The target is a DUF2190 family protein from unclassified Ignavibacteriota.

Target sequence: MPINNQTYNPLMTLTVVAGEALPANRFVDYSGNLCSAAKAALGATEIAWNNGDTASIITLGIAIVETADDFYKGDVVCTGANGKAANQSGSDPVVGRALDDASSGNYLRVLLTH

Starting minibinder: SDFDFEAFERRLQAVLANLREALEKHGGKDSEEAEFLLEALEAIVANMAEQFEQLIEEGPNDEEREEIMERFETMMESFLTQIEDFLEALS

Computed backbone of the complex, before any changes:
Amino acid sequence: MPINNQTYNPLMTLTVVAGEALPANRFVDYSGNLCSAAKAALGATEIAWNNGDTASIITLGIAIVETADDFYKGDVVCTGANGKAANQSGSDPVVGRALDDASSGNYLRVLLTH
Amino acid sequence: SDFDFEAFERRLQAVLANLREALEKHGGKDSEEAEFLLEALEAIVANMAEQFEQLIEEGPNDEEREEIMERFETMMESFLTQIEDFLEALS
Repeated sequence: MPINNQTYNPLMTLTVVAGEALPANRFVDYSGNLCSAAKAALGATEIAWNNGDTASIITLGIAIVETADDFYKGDVVCTGANGKAANQSGSDPVVGRALDDASSGNYLRVLLTH
Repeated sequence: SDFDFEAFERRLQAVLANLREALEKHGGKDSEEAEFLLEALEAIVANMAEQFEQLIEEGPNDEEREEIMERFETMMESFLTQIEDFLEALS
């Protein structure tokens, strides 16, 4: 897969009807809601969506996701509260791998491995 | 709903096998990118099936169940179509 710090190309997007307002750069579950902590995400939003929109979710490839924890390149990425990227706790389902170092509250390129 | 899960599974396995063969031809015999892609696609299918099964189990009424199944079928068809398009692009 080609990776560029300035650009990226998603390999697959799937759609869900948004069950609530979805901010940009957040993990979304298979029901169209912001992903809860420790869940298998469908993927991440690239832009914001309104409740009821047919939201396009980056499901495979590289997504940019807001962080709730600190990350180093190569770290396992799991879901945190409000669809943010979090460090793995216990046997949390893995969503992807960090492609950058990032501080909590910043943005991280995530290779979506599922 | 009349969604045929068995036919979907057969179609999916055939497409993934063809994709593996196509990726091996283009990226060489031991392409790590091919294995990454195939594993991720299989994981997405497993997650999709598990999550929709849980939604059905959580006791929706008949109307809600029909809507959940329609969403599942739509997502599965879109997913499979995108894999088929990717395979065609490699050929």

All structures and binding effects described here are computed predictions, not experimental measurements.

## Mutant 1: M75F

The binder's M75, in helix 3, rests against the target's L14, Y30 and L42. What happens if an aromatic ring takes its place?

Result: M75F is far inferior by the score, and the starting design remains the parent, the design on which the next mutation is made. F75 meets the same three residues, and helix 2 even gains contacts. The rigid ring may fit this patch less comfortably than flexible methionine.

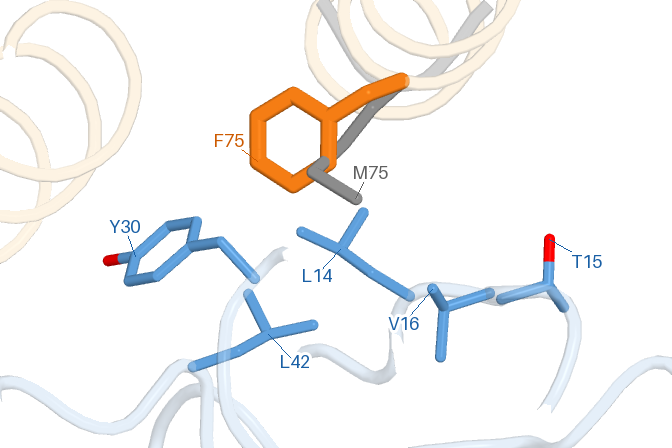
M75F beside target L14, Y30 and L42, with the old side chain gray, the new one orange and target residues blue. Only one of the repeated predictions is pictured each time, with dashes for its possible hydrogen bonds; a bond that most other predictions lack is treated as absent in the text.

## Mutant 2: I44V

In the binder's helix 2, I44 lies against target T59 and H114. Does removing one carbon matter?

Result: I44V is predicted to bind better and becomes the parent. Valine keeps both contacts, so any advantage may lie in a subtly easier fit.

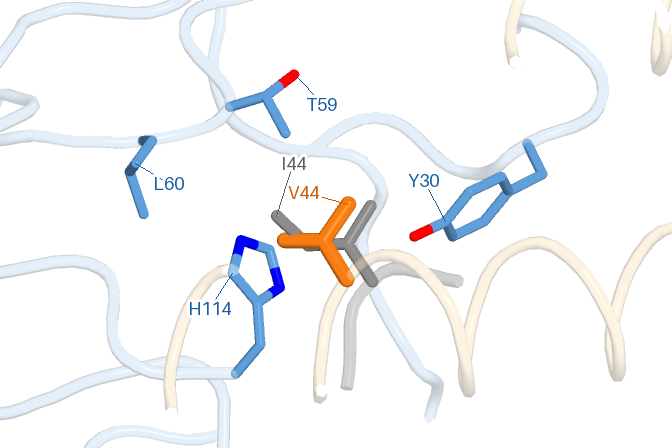
I44V with target T59, L60 and H114.

## Mutant 3: V44L

How does the longer leucine compare with V44 against the same target residues, T59 and H114?

Result: The score is about level for V44L, so valine stays. Leucine touches both, while binder E33 gains target Y8 and binder N47 loses target Y30. The position seems to accept more than one aliphatic shape.

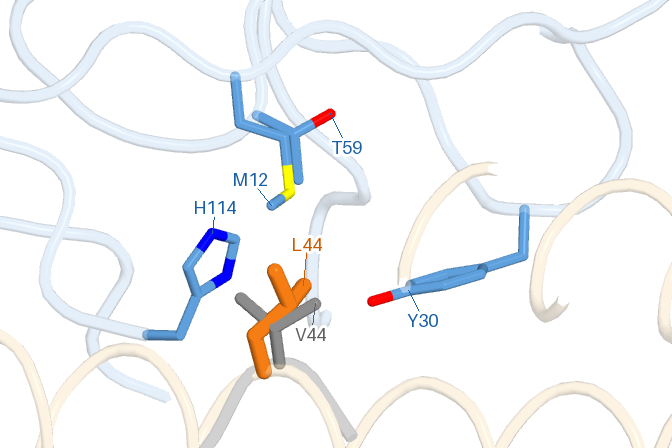
V44L near target Y30, T59 and H114.

## Mutant 4: L23K

The binder's L23, in helix 1, has no consistent contact with the target. What does a positive charge do here?

Result: L23K is predicted to bind much worse. Lysine makes no lasting contact either. Leucine may help hold the binder's helices together, a job poorly suited to a charged residue.

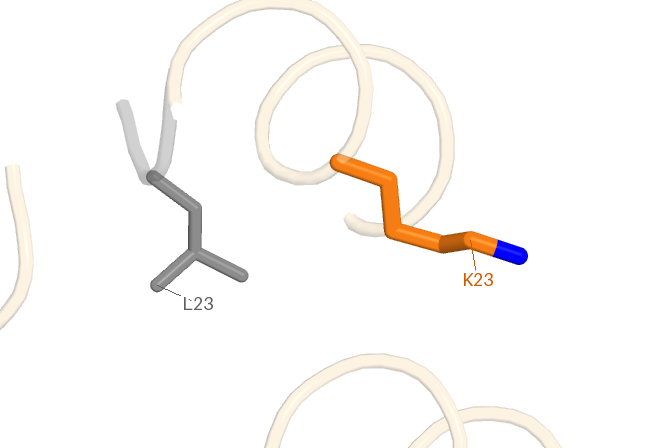
L23K, with the parent overlaid on the new pose and no target residue near enough to draw.

## Mutant 5: E33G

E33, in the binder's helix 2, only grazes target T7 and Y8. What follows from removing its side chain?

Result: By the score, E33G is inferior to the parent. Glycine has no regular target contact, and its flexibility may also weaken the helix.

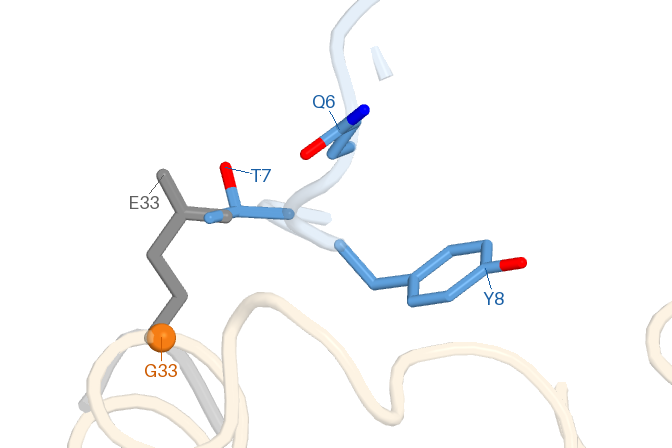
E33G next to target T7 and Y8.

## Mutant 6: F36G

One turn along, the binder's F36 presses on target L111 and T113. How does glycine fare here?

Result: Predicted binding is far worse with F36G, and the mutant cannot be placed reliably on the target. Losing the ring probably removes a hydrophobic anchor, while glycine may loosen the helix too.

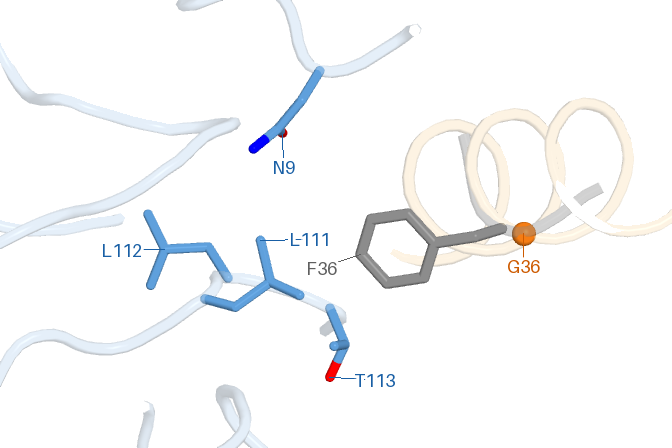
F36G overlaid on the parent's pose, near target L111 and T113.

## Mutant 7: N47D

N47 of binder helix 2 touches target Y30. What changes with aspartate, similar in shape but negatively charged?

Result: N47D is predicted to bind about as well as the parent and is not kept. D47 retains Y30 and forms a hydrogen bond to target H114, but binder A43 loses its contact with that histidine. The gain and loss may cancel.

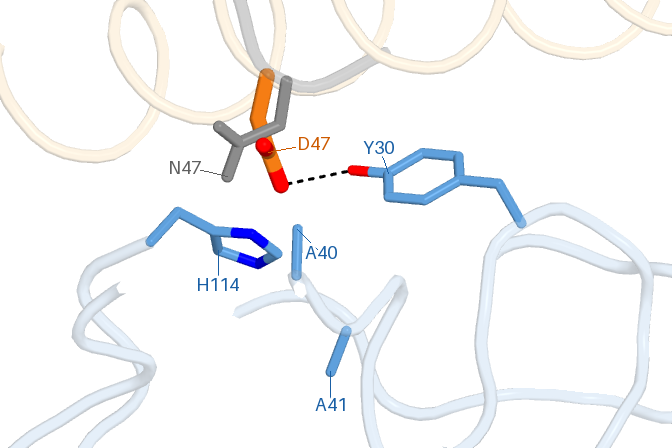
N47D with target Y30 and H114.

## Mutant 8: E33R

Back at binder E33, which brushes target T7 and Y8, what does reversing the charge do?

Result: E33R is far inferior by the score. Arginine skims target N5 and Q6 instead. Such faint contacts explain little, though glutamate's negative charge may be useful near the start of the helix.

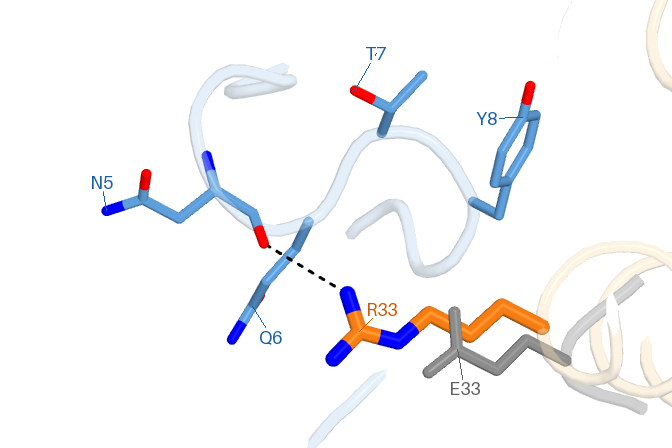
E33R alongside target N5, Q6, T7 and Y8.

## Mutant 9: M48F

The binder's M48, in helix 2, sits against target Y30. How does phenylalanine do beside that tyrosine?

Result: Much worse binding is predicted for M48F. The ring reaches target L14 and L42 as well as Y30, while binder M75 loses L14 and Y30. It appears to crowd out a neighbor that already fills this patch.

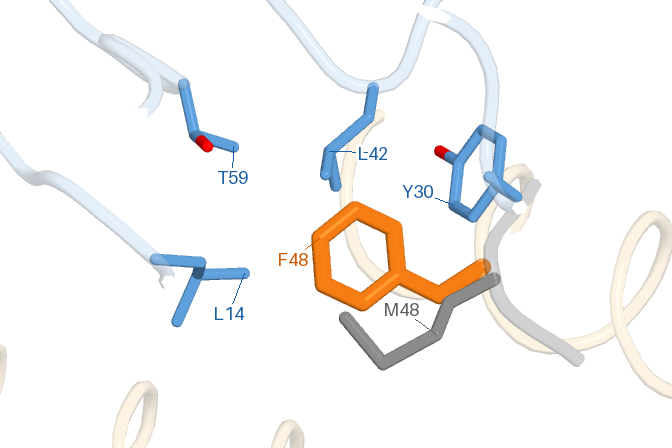
M48F among target L14, Y30 and L42.

## Mutant 10: L23I

Binder L23 has no stable partner on the target in this parent. What if its replacement is the equally hydrophobic isoleucine?

Result: The score rates L23I far inferior. I23 has no stable partner either, but the binder shifts: its M75 loses target L14, and its F79 and Q82 no longer lean on target M12. Together with L23K, this suggests that leucine's shape helps position the helices.

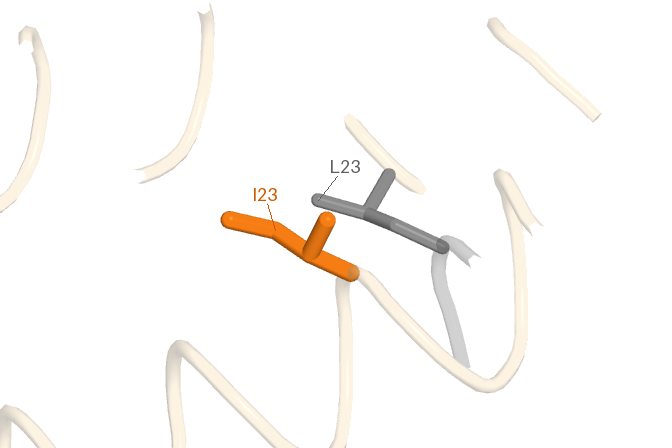
L23I, with the parent superimposed on the new pose and no target residue within drawing range.

## Mutant 11: A43N

A43, a small residue in binder helix 2, touches target H114. What comes of putting a larger, polar side chain there?

Result: A43N is superior by the score and joins I44V in the parent. Asparagine still lies against H114 and adds hydrogen bonds to the backbone of target T113 and H114. Its amide probably satisfies polar groups that alanine's methyl cannot.

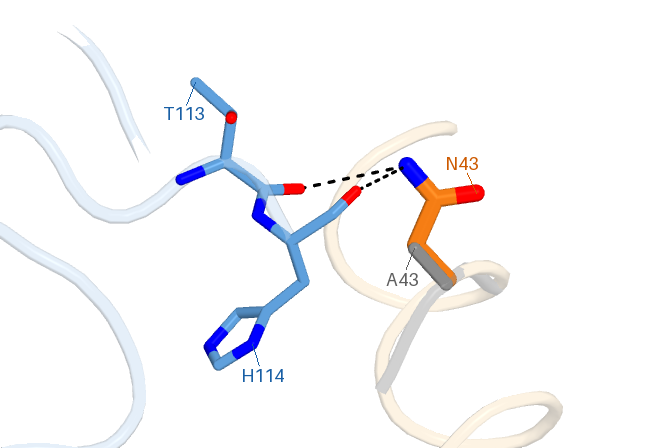
A43N beside target T113 and H114.

## Mutant 12: Q82S

Q82, in binder helix 3, rests on target M12 and hydrogen-bonds to the backbone of T13. How does the shorter serine compare?

Result: Q82S is predicted to bind far worse. Serine keeps both interactions and some new contacts appear elsewhere, but binder N43 loses its bond to target T113, and binder M75 loses target L14 and L42. The shorter reach may force an unfavorable adjustment across the interface.

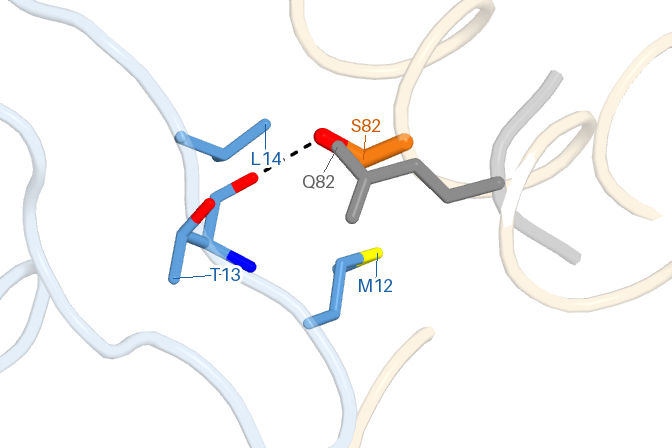
Q82S with target M12, T13 and L14.

## Mutant 13: E33L

In the current parent, binder E33 just brushes target Y8. What does a hydrophobic leucine do there?

Result: E33L proves far inferior by the score, and leucine finds no lasting target contact. Glycine, arginine and leucine all remove the negative charge, so that charge may matter more than direct contact.

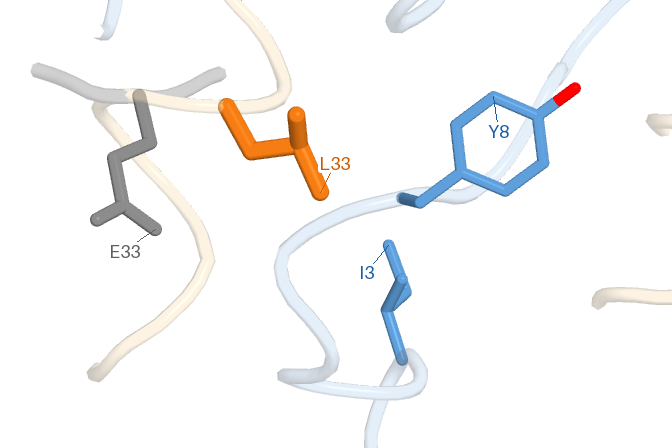
E33L near target I3 and Y8.

## Mutant 14: Q51E

Q51 of binder helix 2 lies against target Y30. Does exchanging its amide for a carboxylate make a difference?

Result: Predicted binding is essentially unchanged by Q51E, and the parent stays. E51 still meets Y30, and binder N47 picks up target A40. Shape may count for more than charge here.

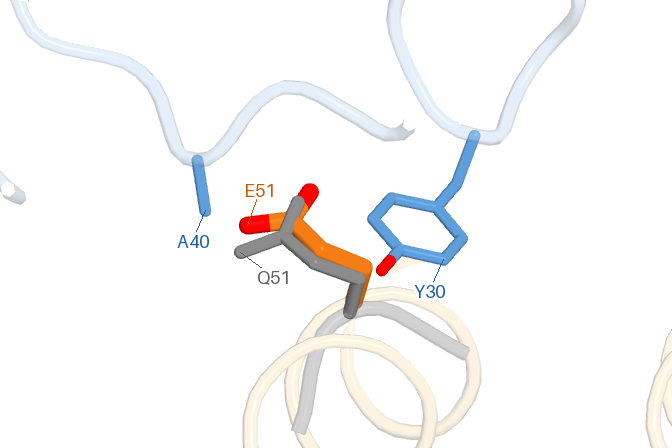
Q51E next to target Y30 and A40.

## Mutant 15: L55V

Further along helix 2, binder L55 also touches target Y30. What is the effect of shortening it to valine?

Result: L55V is expected to bind much worse. Valine loses steady contact and the binder shifts, its M75 trading target L14 for V16, while its N47 gains a hydrogen bond to target Y30. Leucine's reach probably helps set the binder's orientation.

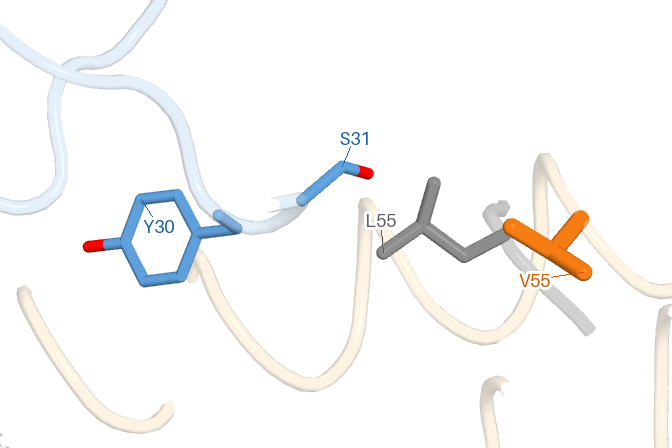
L55V with target Y30 and S31.

## Mutant 16: M75L

Binder M75 still spans target L14, Y30 and L42. How does branched leucine suit this patch?

Result: M75L is inferior by the score. Of the three contacts, only L14 remains. With phenylalanine also disfavored, methionine's combination of length and flexibility seems to be what fits.

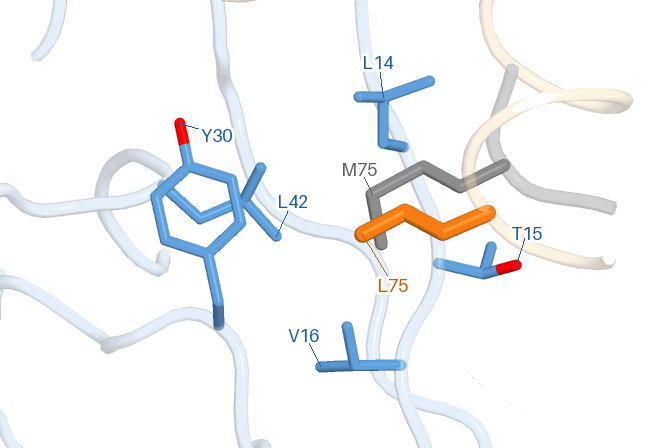
M75L beside target L14, Y30 and L42.

## Mutant 17: L90A

L90, at the end of binder helix 3, makes no sustained target contact. What happens when it is trimmed to alanine?

Result: L90A is predicted to bind worse. Alanine also stays off the target, although binder F86 gains target M12. The contacts do not explain the decline.

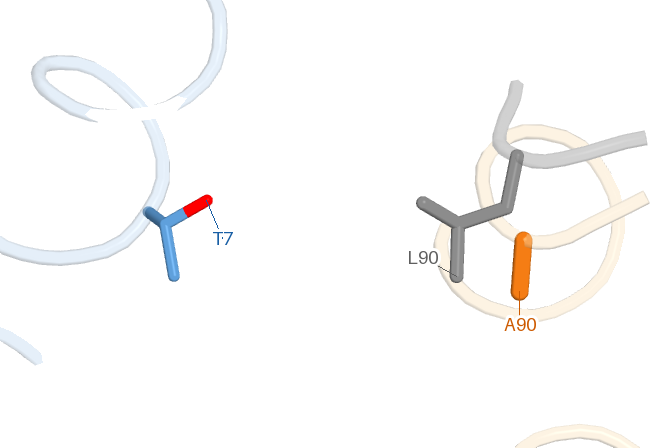
L90A with target T7.

## What the target wants

The best design carries I44V and A43N and is predicted to bind better than the start.

Final sequence: SDFDFEAFERRLQAVLANLREALEKHGGKDSEEAEFLLEALENVVANMAEQFEQLIEEGPNDEEREEIMERFETMMESFLTQIEDFLEALS

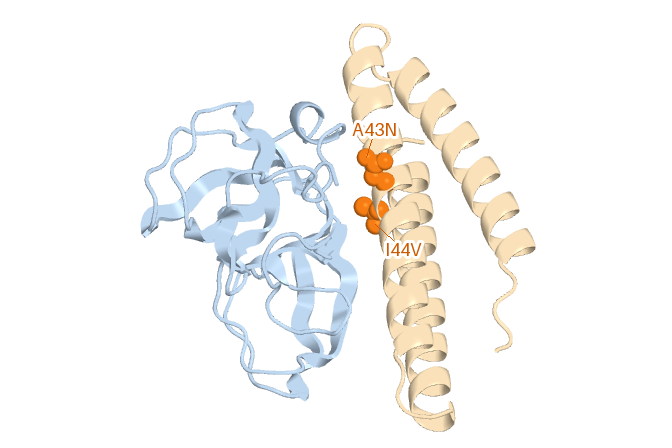
The final complex, with the target pale blue, the binder pale orange and its N43 and V44 side chains as orange spheres.

The predictions favor a largely hydrophobic face on binder helices 2 and 3. It has a large side chain at F36 against target L111 and T113, valine or leucine at 44 against target T59 and H114, and flexible M75 across target L14, Y30 and L42. Binder residues including M48 and L55 surround target Y30, where positions 47 and 51 accept an amide or an acid.

Amides that reach the target's backbone are favored too: binder N43 to target T113 and H114, and binder Q82 to target T13. The binder's L23, E33 and L90 are best kept despite few direct contacts, although L23 does touch target Y8 in the final model.

The predictions argue against phenylalanine at binder positions 48 and 75, and against shortening the side chains at 36, 55, 75 or 82. An added contact is worth judging by what its neighbors lose.